Mutating an antibody Fv against TonB

The target is protein TonB from Pseudomonadota: MRLSKISVFFIMGVMTGCASVPLNVYYDHEVTAPATPFNRVKPDYPPSAARNNISGFIVADLVIAENGTVEAINIIESVPSGVFDKNGENAIKKWQYKPARLNGEPVKQYTKVRLDWNI

The starting Fv is: VH: QVELVQSGAEVKKPGESLKISCKGSGYNVNDYDIGWVRQAPGKGLEWMGEIDPGFSLTEYSPSFQGQVTISADKSISTAYLQWSSLKASDTAMYYCARYNWRKKALDYWGQGTLVTVSS VL: DIALTQPASVSGSPGQSITISCTGTSSDVGELDGFSWYQQHPGKAPKLMIYEDSKRPSGVSNRFSGSKSGNTASLTISGLQAEDEADYYCSSTSSWNNHMVFGGGTKLTVL

Predicted complex (target, then binder):
Amino acid sequence: MRLSKISVFFIMGVMTGCASVPLNVYYDHEVTAPATPFNRVKPDYPPSAARNNISGFIVADLVIAENGTVEAINIIESVPSGVFDKNGENAIKKWQYKPARLNGEPVKQYTKVRLDWNI
Amino acid sequence: QVELVQSGAEVKKPGESLKISCKGSGYNVNDYDIGWVRQAPGKGLEWMGEIDPGFSLTEYSPSFQGQVTISADKSISTAYLQWSSLKASDTAMYYCARYNWRKKALDYWGQGTLVTVSS
Amino acid sequence: DIALTQPASVSGSPGQSITISCTGTSSDVGELDGFSWYQQHPGKAPKLMIYEDSKRPSGVSNRFSGSKSGNTASLTISGLQAEDEADYYCSSTSSWNNHMVFGGGTKLTVL
């Protein structure tokens, strides 16, 4: 946890209670080196989708932690709706990244991924 | 001025060991990987593997796993490719190149090191 | 297994446009993570010409353009010049383990 926007929050000079240091999650363009996939577990094909010859995809926003693990998964697009979501999440939660770096220091980063299932 | 300078050409006999070098300058070595690419005489480019000096992480193409050792000394901005026992089939041009994580490409290349292994 | 297929050779006359194709085999979910193109003159190191399917590095002529449709990347060279005669390699990176792969290369002859 670090202070990155302290001037924005405390110009008025009023303090009420203990201030916590906010966790900063950076966008790709804000870091010197982006989070980079190191090892990605491939998702399973849902059995019912495979039996019915259903193809599709998901798009997810991720938060990659300072230790390179996936800290958050938010599926923002799913086609067909609800078909691939669970198998996608089950794989993504096991992924490992080299973390993003800001001037040599590991930081949290937002990233976006797309997973395609083709029969 | 990003520059990768490789060690000079080598003429070796089968069974001999060899370690060739690639010294980078003009950029922060902690922000990029160094990849090794083989080109046998008259043949195409083959990715052998790469090293991230910042995390001391090395990846190998399956075709080269166990055949060579990729290493680095980030204190002198130098990556290495080494063989414990050369074969005649190791005769090739060996390039180092800087892998740019944002471009997902090898954006700067060394001049190449010709290795000739003959009885 | 990921493989990139290129034609062995292409040719064109000065002033013409040519296109070199690069097709990836589809065997996995989430396939390939962007295409790049390299130019190699005889006896020289390769040079990056296109990255992320269609982007040019600084110093690369706008006569070189890239595109992608599905698993097929294309390098187009307009206004062919004699110095464009070289070998051209496509490359991509696996989405799963970040391993790089090269196509077999295409020899461009300018007639």

All structures and binding outcomes described here are computed predictions, not measurements.

We begin with V29N in the light chain (LC), which, like the heavy chain (HC), is numbered sequentially. This variant's predicted grip on TonB is no tighter or looser than that of the starting Fv, our template. LC Val29, in CDR-L1, rests against target Pro43, whereas the polar asparagine gives up that contact and only grazes target Asn118. Elsewhere, HC Trp101 picks up packing against target Lys98. The template stays as it is.

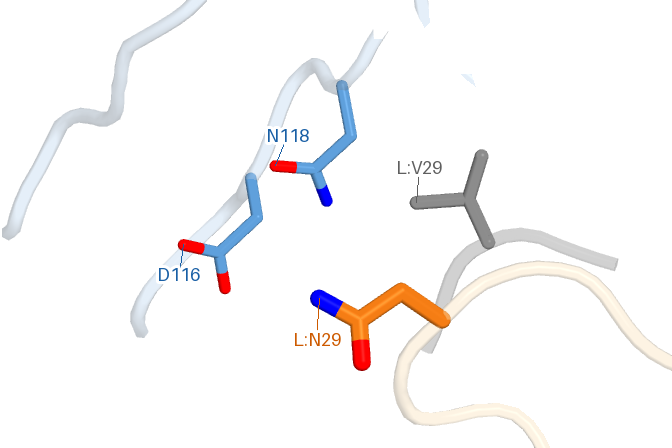
LC V29N near target Asp116 and Asn118, with the old binder overlaid on the new pose, the old side chain in gray, the new one in orange and target residues in blue. In every panel, a dashed line is a polar contact in that particular model; some don't hold up in repeat predictions, and the text doesn't count them.

The LC D28W variant should bind about as well as the template. In CDR-L1, the aspartate forms a salt bridge with target Lys42, which the tryptophan merely brushes. That charge pair seems to contribute little, and the bulky ring finds nothing to settle against.

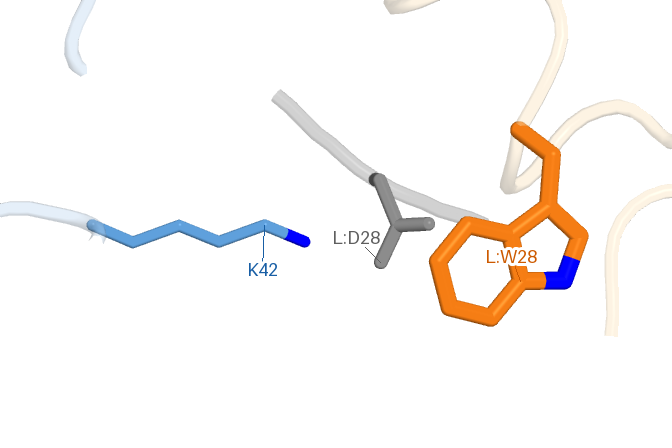
LC D28W beside target Lys42, with the old binder overlaid on the new pose.

With HC F55Y, predicted affinity is flat. HC Phe55, in CDR-H2, lies against target Pro99 and Arg101. Tyrosine keeps both contacts and adds a hydrogen bond to that arginine. The bond may only repay the cost of taking a polar group out of water, and the template keeps phenylalanine.

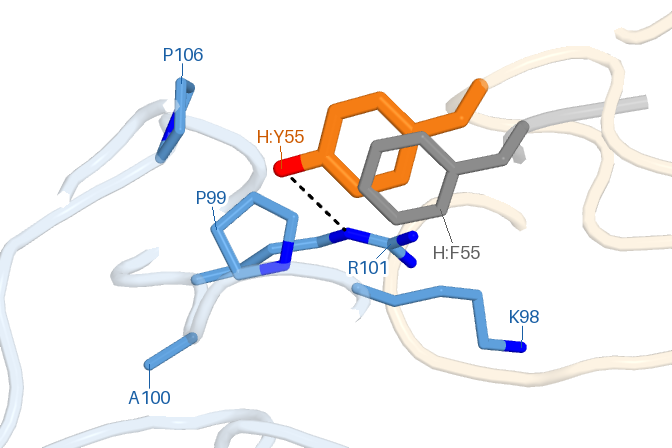
HC F55Y among target Lys98, Pro99, Ala100, Arg101 and Pro106.

The LC V29I variant's modelled hold on the target is much the same as before. Isoleucine is just one carbon larger than valine, yet it loses the contact with target Pro43 and finds no lasting replacement. As with asparagine, leaving that proline carries no apparent cost.

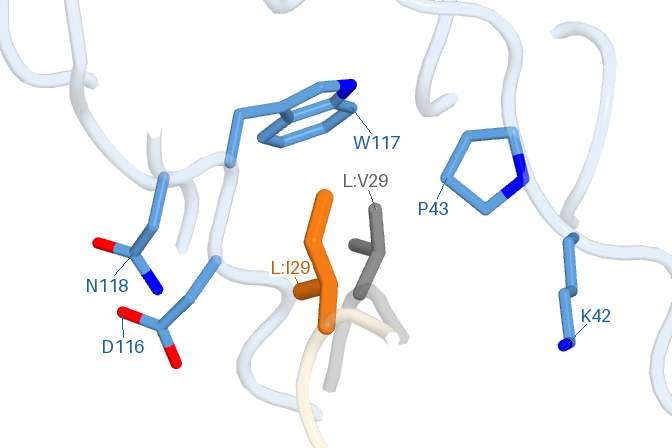
LC V29I with target Lys42, Pro43, Asp116, Trp117 and Asn118.

The LC V29L variant is expected to match the template in binding. Leucine branches farther from the backbone than valine, and it too leaves target Pro43 without making a stable contact elsewhere. With polar and aliphatic replacements all tolerated, I infer that LC Val29 bears little of the load. It stays in place.

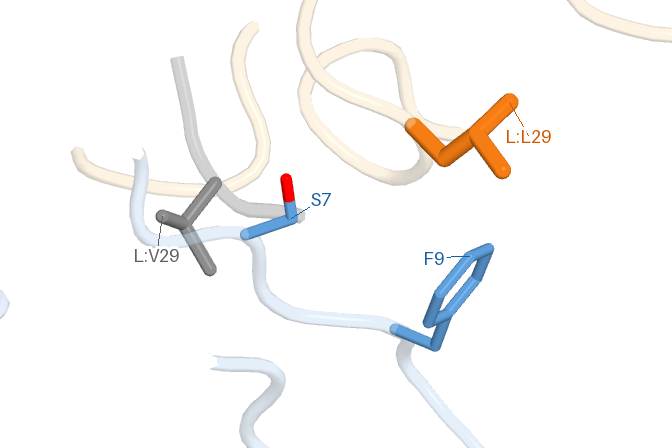
LC V29L with target Ser7 and Phe9, the old binder superposed on the new pose.

For HC D52Q, computed affinity holds level. HC Asp52, in CDR-H2, sits against target Lys98 and forms salt bridges with both that lysine and target Arg101. Neutral glutamine keeps the packing but loses the bridges, while HC Trp101 gains contact with the lysine. Either the new packing compensates or these bridges are worth less than they look. The mutation is not kept.

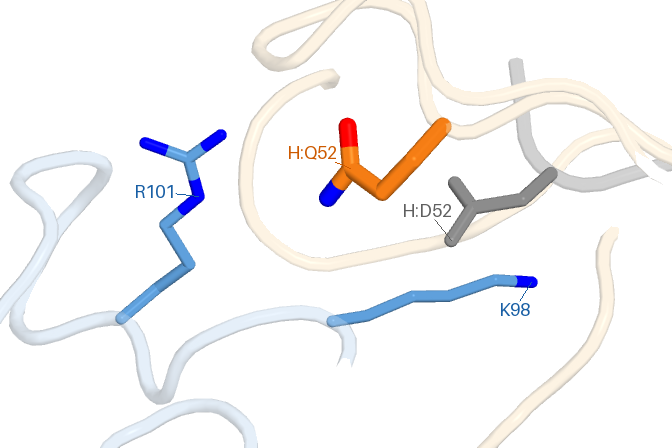
HC D52Q beside target Lys98 and Arg101.

The HC L57M variant's predicted grip is neither firmer nor weaker than the template's. At this CDR-H2 position, methionine leans on target Phe38 and Lys98 just as leucine does, so either hydrophobic chain seems to suit the ring and the lysine's hydrocarbon stem. LC Trp96 loses its contact with target Pro43, with no evident penalty. Leucine stays.

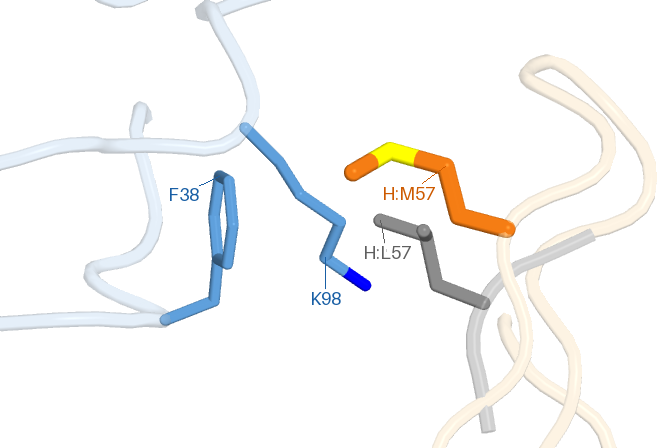
HC L57M against target Phe38 and Lys98.

The HC F55I variant is predicted to bind more tightly than the template. Where phenylalanine touches target Pro99 and Arg101, isoleucine keeps the arginine and trades the proline for target Lys98. An aliphatic side chain may fit along the stems of these basic residues better than the flat ring of phenylalanine or tyrosine. HC F55I is carried forward as the new template.

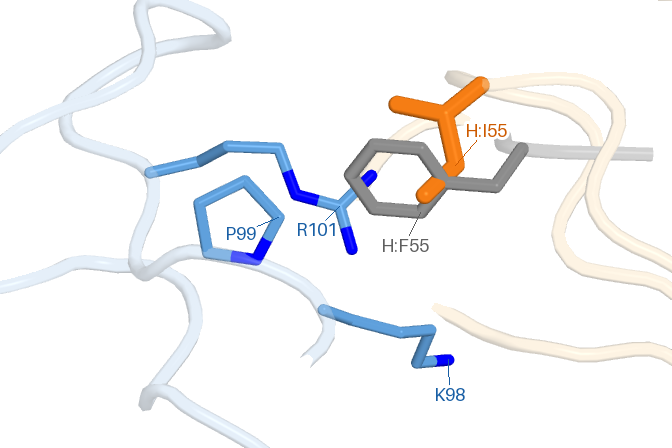
HC F55I with target Lys98, Pro99 and Arg101.

With HC R102M, predicted affinity falls sharply. HC Arg102, in CDR-H3, makes a salt bridge with target Asp28, hydrogen-bonds to the backbone of target Asp28 and Val31, and lies against target Pro34. Methionine has neither the charge nor the hydrogen-bond donors, and it scarcely reaches the proline. HC Ile55 also loses its contact with target Lys98. The arginine looks like an anchor, and the template retains it.

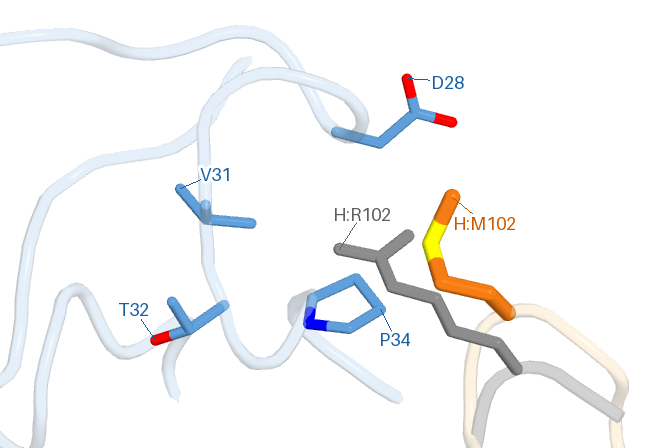
HC R102M with target Asp28, Val31, Thr32 and Pro34.

The LC W96E variant's modelled grip is looser than the template's. LC Trp96, in CDR-L3, spreads across target Arg40, Lys42, Pro43 and Leu115. Glutamate preserves the main-chain hydrogen bond to target Arg40 but loses the packing. It forms a salt bridge with target Lys42, and LC Asp28 regains its own bridge to that lysine. These charge pairs apparently cannot replace the surface buried by an indole ring, so tryptophan stays.

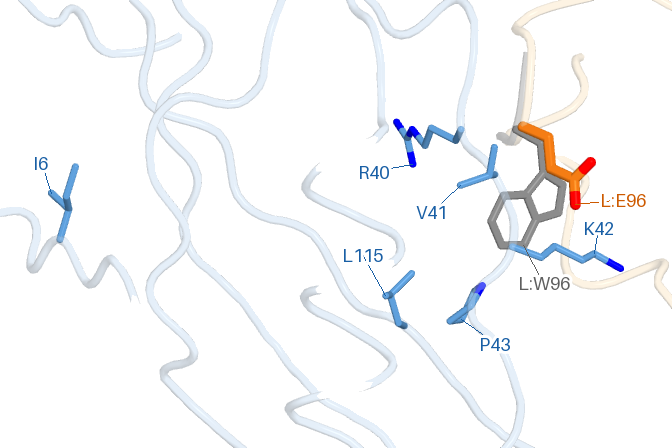
LC W96E among target Arg40, Val41, Lys42, Pro43 and Leu115.

The HC R102K variant is expected to bind less tightly than the template. Lysine still rests on target Pro34, but it makes neither the salt bridge to target Asp28 nor the backbone hydrogen bonds. The setback is smaller than with methionine, perhaps because the packing and positive charge survive. Even so, the site seems to need arginine's guanidinium group, which can reach several acceptors at once, and the mutation is dropped.

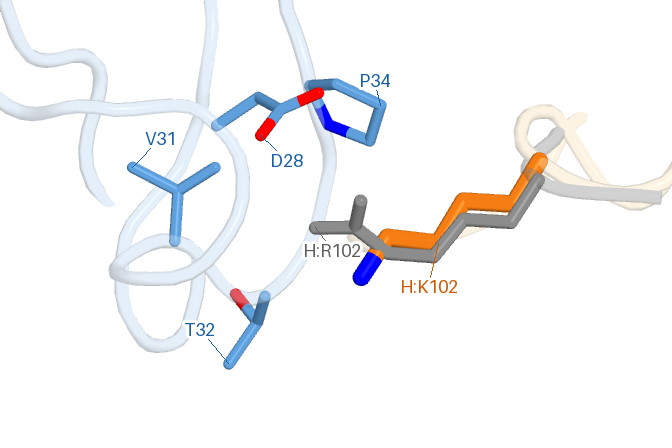
HC R102K with target Asp28, Val31, Thr32 and Pro34.

For LC D28S, computed affinity is essentially unchanged. In the current template, LC Asp28 has no persistent contact with TonB, and the smaller, neutral serine makes none either. This agrees with the tryptophan variant in suggesting that the charge here is dispensable. The template is unaltered.

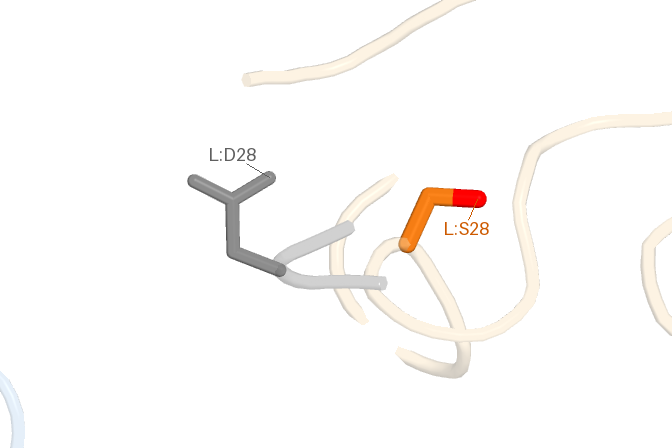
LC D28S, with the old binder overlaid on the new pose and no target residue near enough to draw.

The HC I55M variant's predicted hold is about equal to the template's. Methionine keeps isoleucine's contacts with target Lys98 and Arg101 and adds target Pro99, to no further benefit. Both aliphatic residues pack against the lysine, whereas neither aromatic one does, which supports the idea that this is the useful contact. Isoleucine remains.

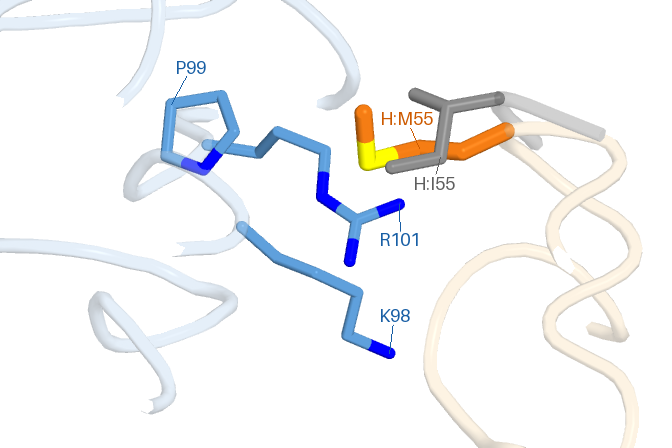
HC I55M with target Lys98, Pro99 and Arg101.

The HC W101R variant is predicted to bind far more tightly than the template. HC Trp101, in CDR-H3, lies against target Ala33, Pro34 and Arg101. The incoming arginine keeps the proline contact, packs along target Lys98 and donates a hydrogen bond to the backbone of target Pro99. It also brings a positive charge close to target Lys98 and Arg101, which would ordinarily count against it.

The surroundings rearrange, however. HC Asp52 loses its salt bridges to those two residues, while HC Glu50 gains one to target Lys98. HC Asn30 now touches target Gly104, and HC Asp31 hydrogen-bonds to that glycine's backbone. My reading is that the acidic HC residues temper the repulsion and the new contacts outweigh what remains, though their individual shares cannot be separated. HC W101R joins the template.

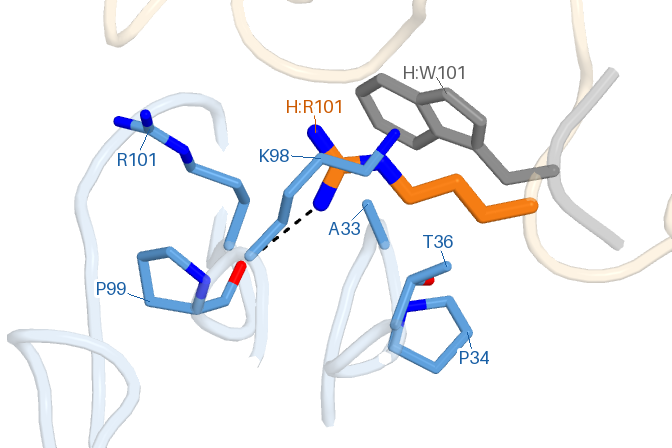
HC W101R among target Ala33, Pro34, Thr36, Lys98, Pro99 and Arg101.

With LC S26I, predicted affinity stays flat. Neither serine nor isoleucine at this CDR-L1 position holds a contact with TonB, so the added hydrophobic surface presumably has nothing to bury against. Serine is retained.

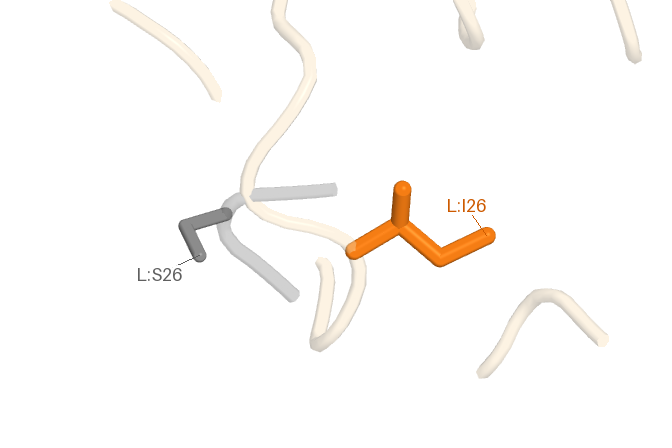
LC S26I, with the old binder superposed on the new pose and no target residue close enough to show.

The best design overall is HC F55I/W101R with the original LC. It is predicted to bind far better than the starting Fv, and its interface is modelled with confidence.

Its sequence is: VH: QVELVQSGAEVKKPGESLKISCKGSGYNVNDYDIGWVRQAPGKGLEWMGEIDPGISLTEYSPSFQGQVTISADKSISTAYLQWSSLKASDTAMYYCARYNRRKKALDYWGQGTLVTVSS VL: DIALTQPASVSGSPGQSITISCTGTSSDVGELDGFSWYQQHPGKAPKLMIYEDSKRPSGVSNRFSGSKSGNTASLTISGLQAEDEADYYCSSTSSWNNHMVFGGGTKLTVL

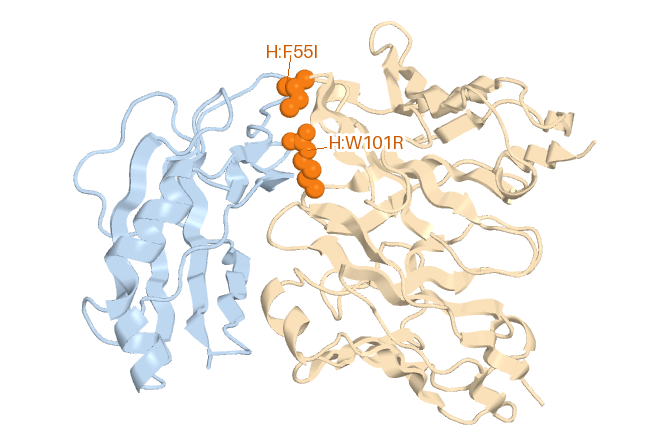
The whole final complex, with TonB in pale blue, the Fv in pale orange and the HC F55I/W101R side chains as orange spheres.

Against this face of TonB, the predictions favor adjacent arginines in CDR-H3. HC Arg102 engages target Asp28 and the nearby backbone, while HC Arg101 reaches the backbone of target Pro99, and both rest on target Pro34. Around target Lys98, the favored design combines acidic partners, HC Asp33 and Glu50, with nonaromatic hydrophobic packing: isoleucine or methionine at HC 55, and leucine or methionine at HC 57. On the LC, the predictions favor the broad ring of Trp96 over target Arg40, Lys42, Pro43 and Leu115.

They argue against replacing HC Arg102, even with lysine, against exchanging the packing of LC Trp96 for a salt bridge, and against keeping the aromatic residues tried at HC 55 and 101. The mutations at LC 26, 28 and 29 make little difference. Charge matching alone is a poor guide here, and the predicted gains and losses appear to depend more on side-chain fit and hydrogen bonds to the target's backbone.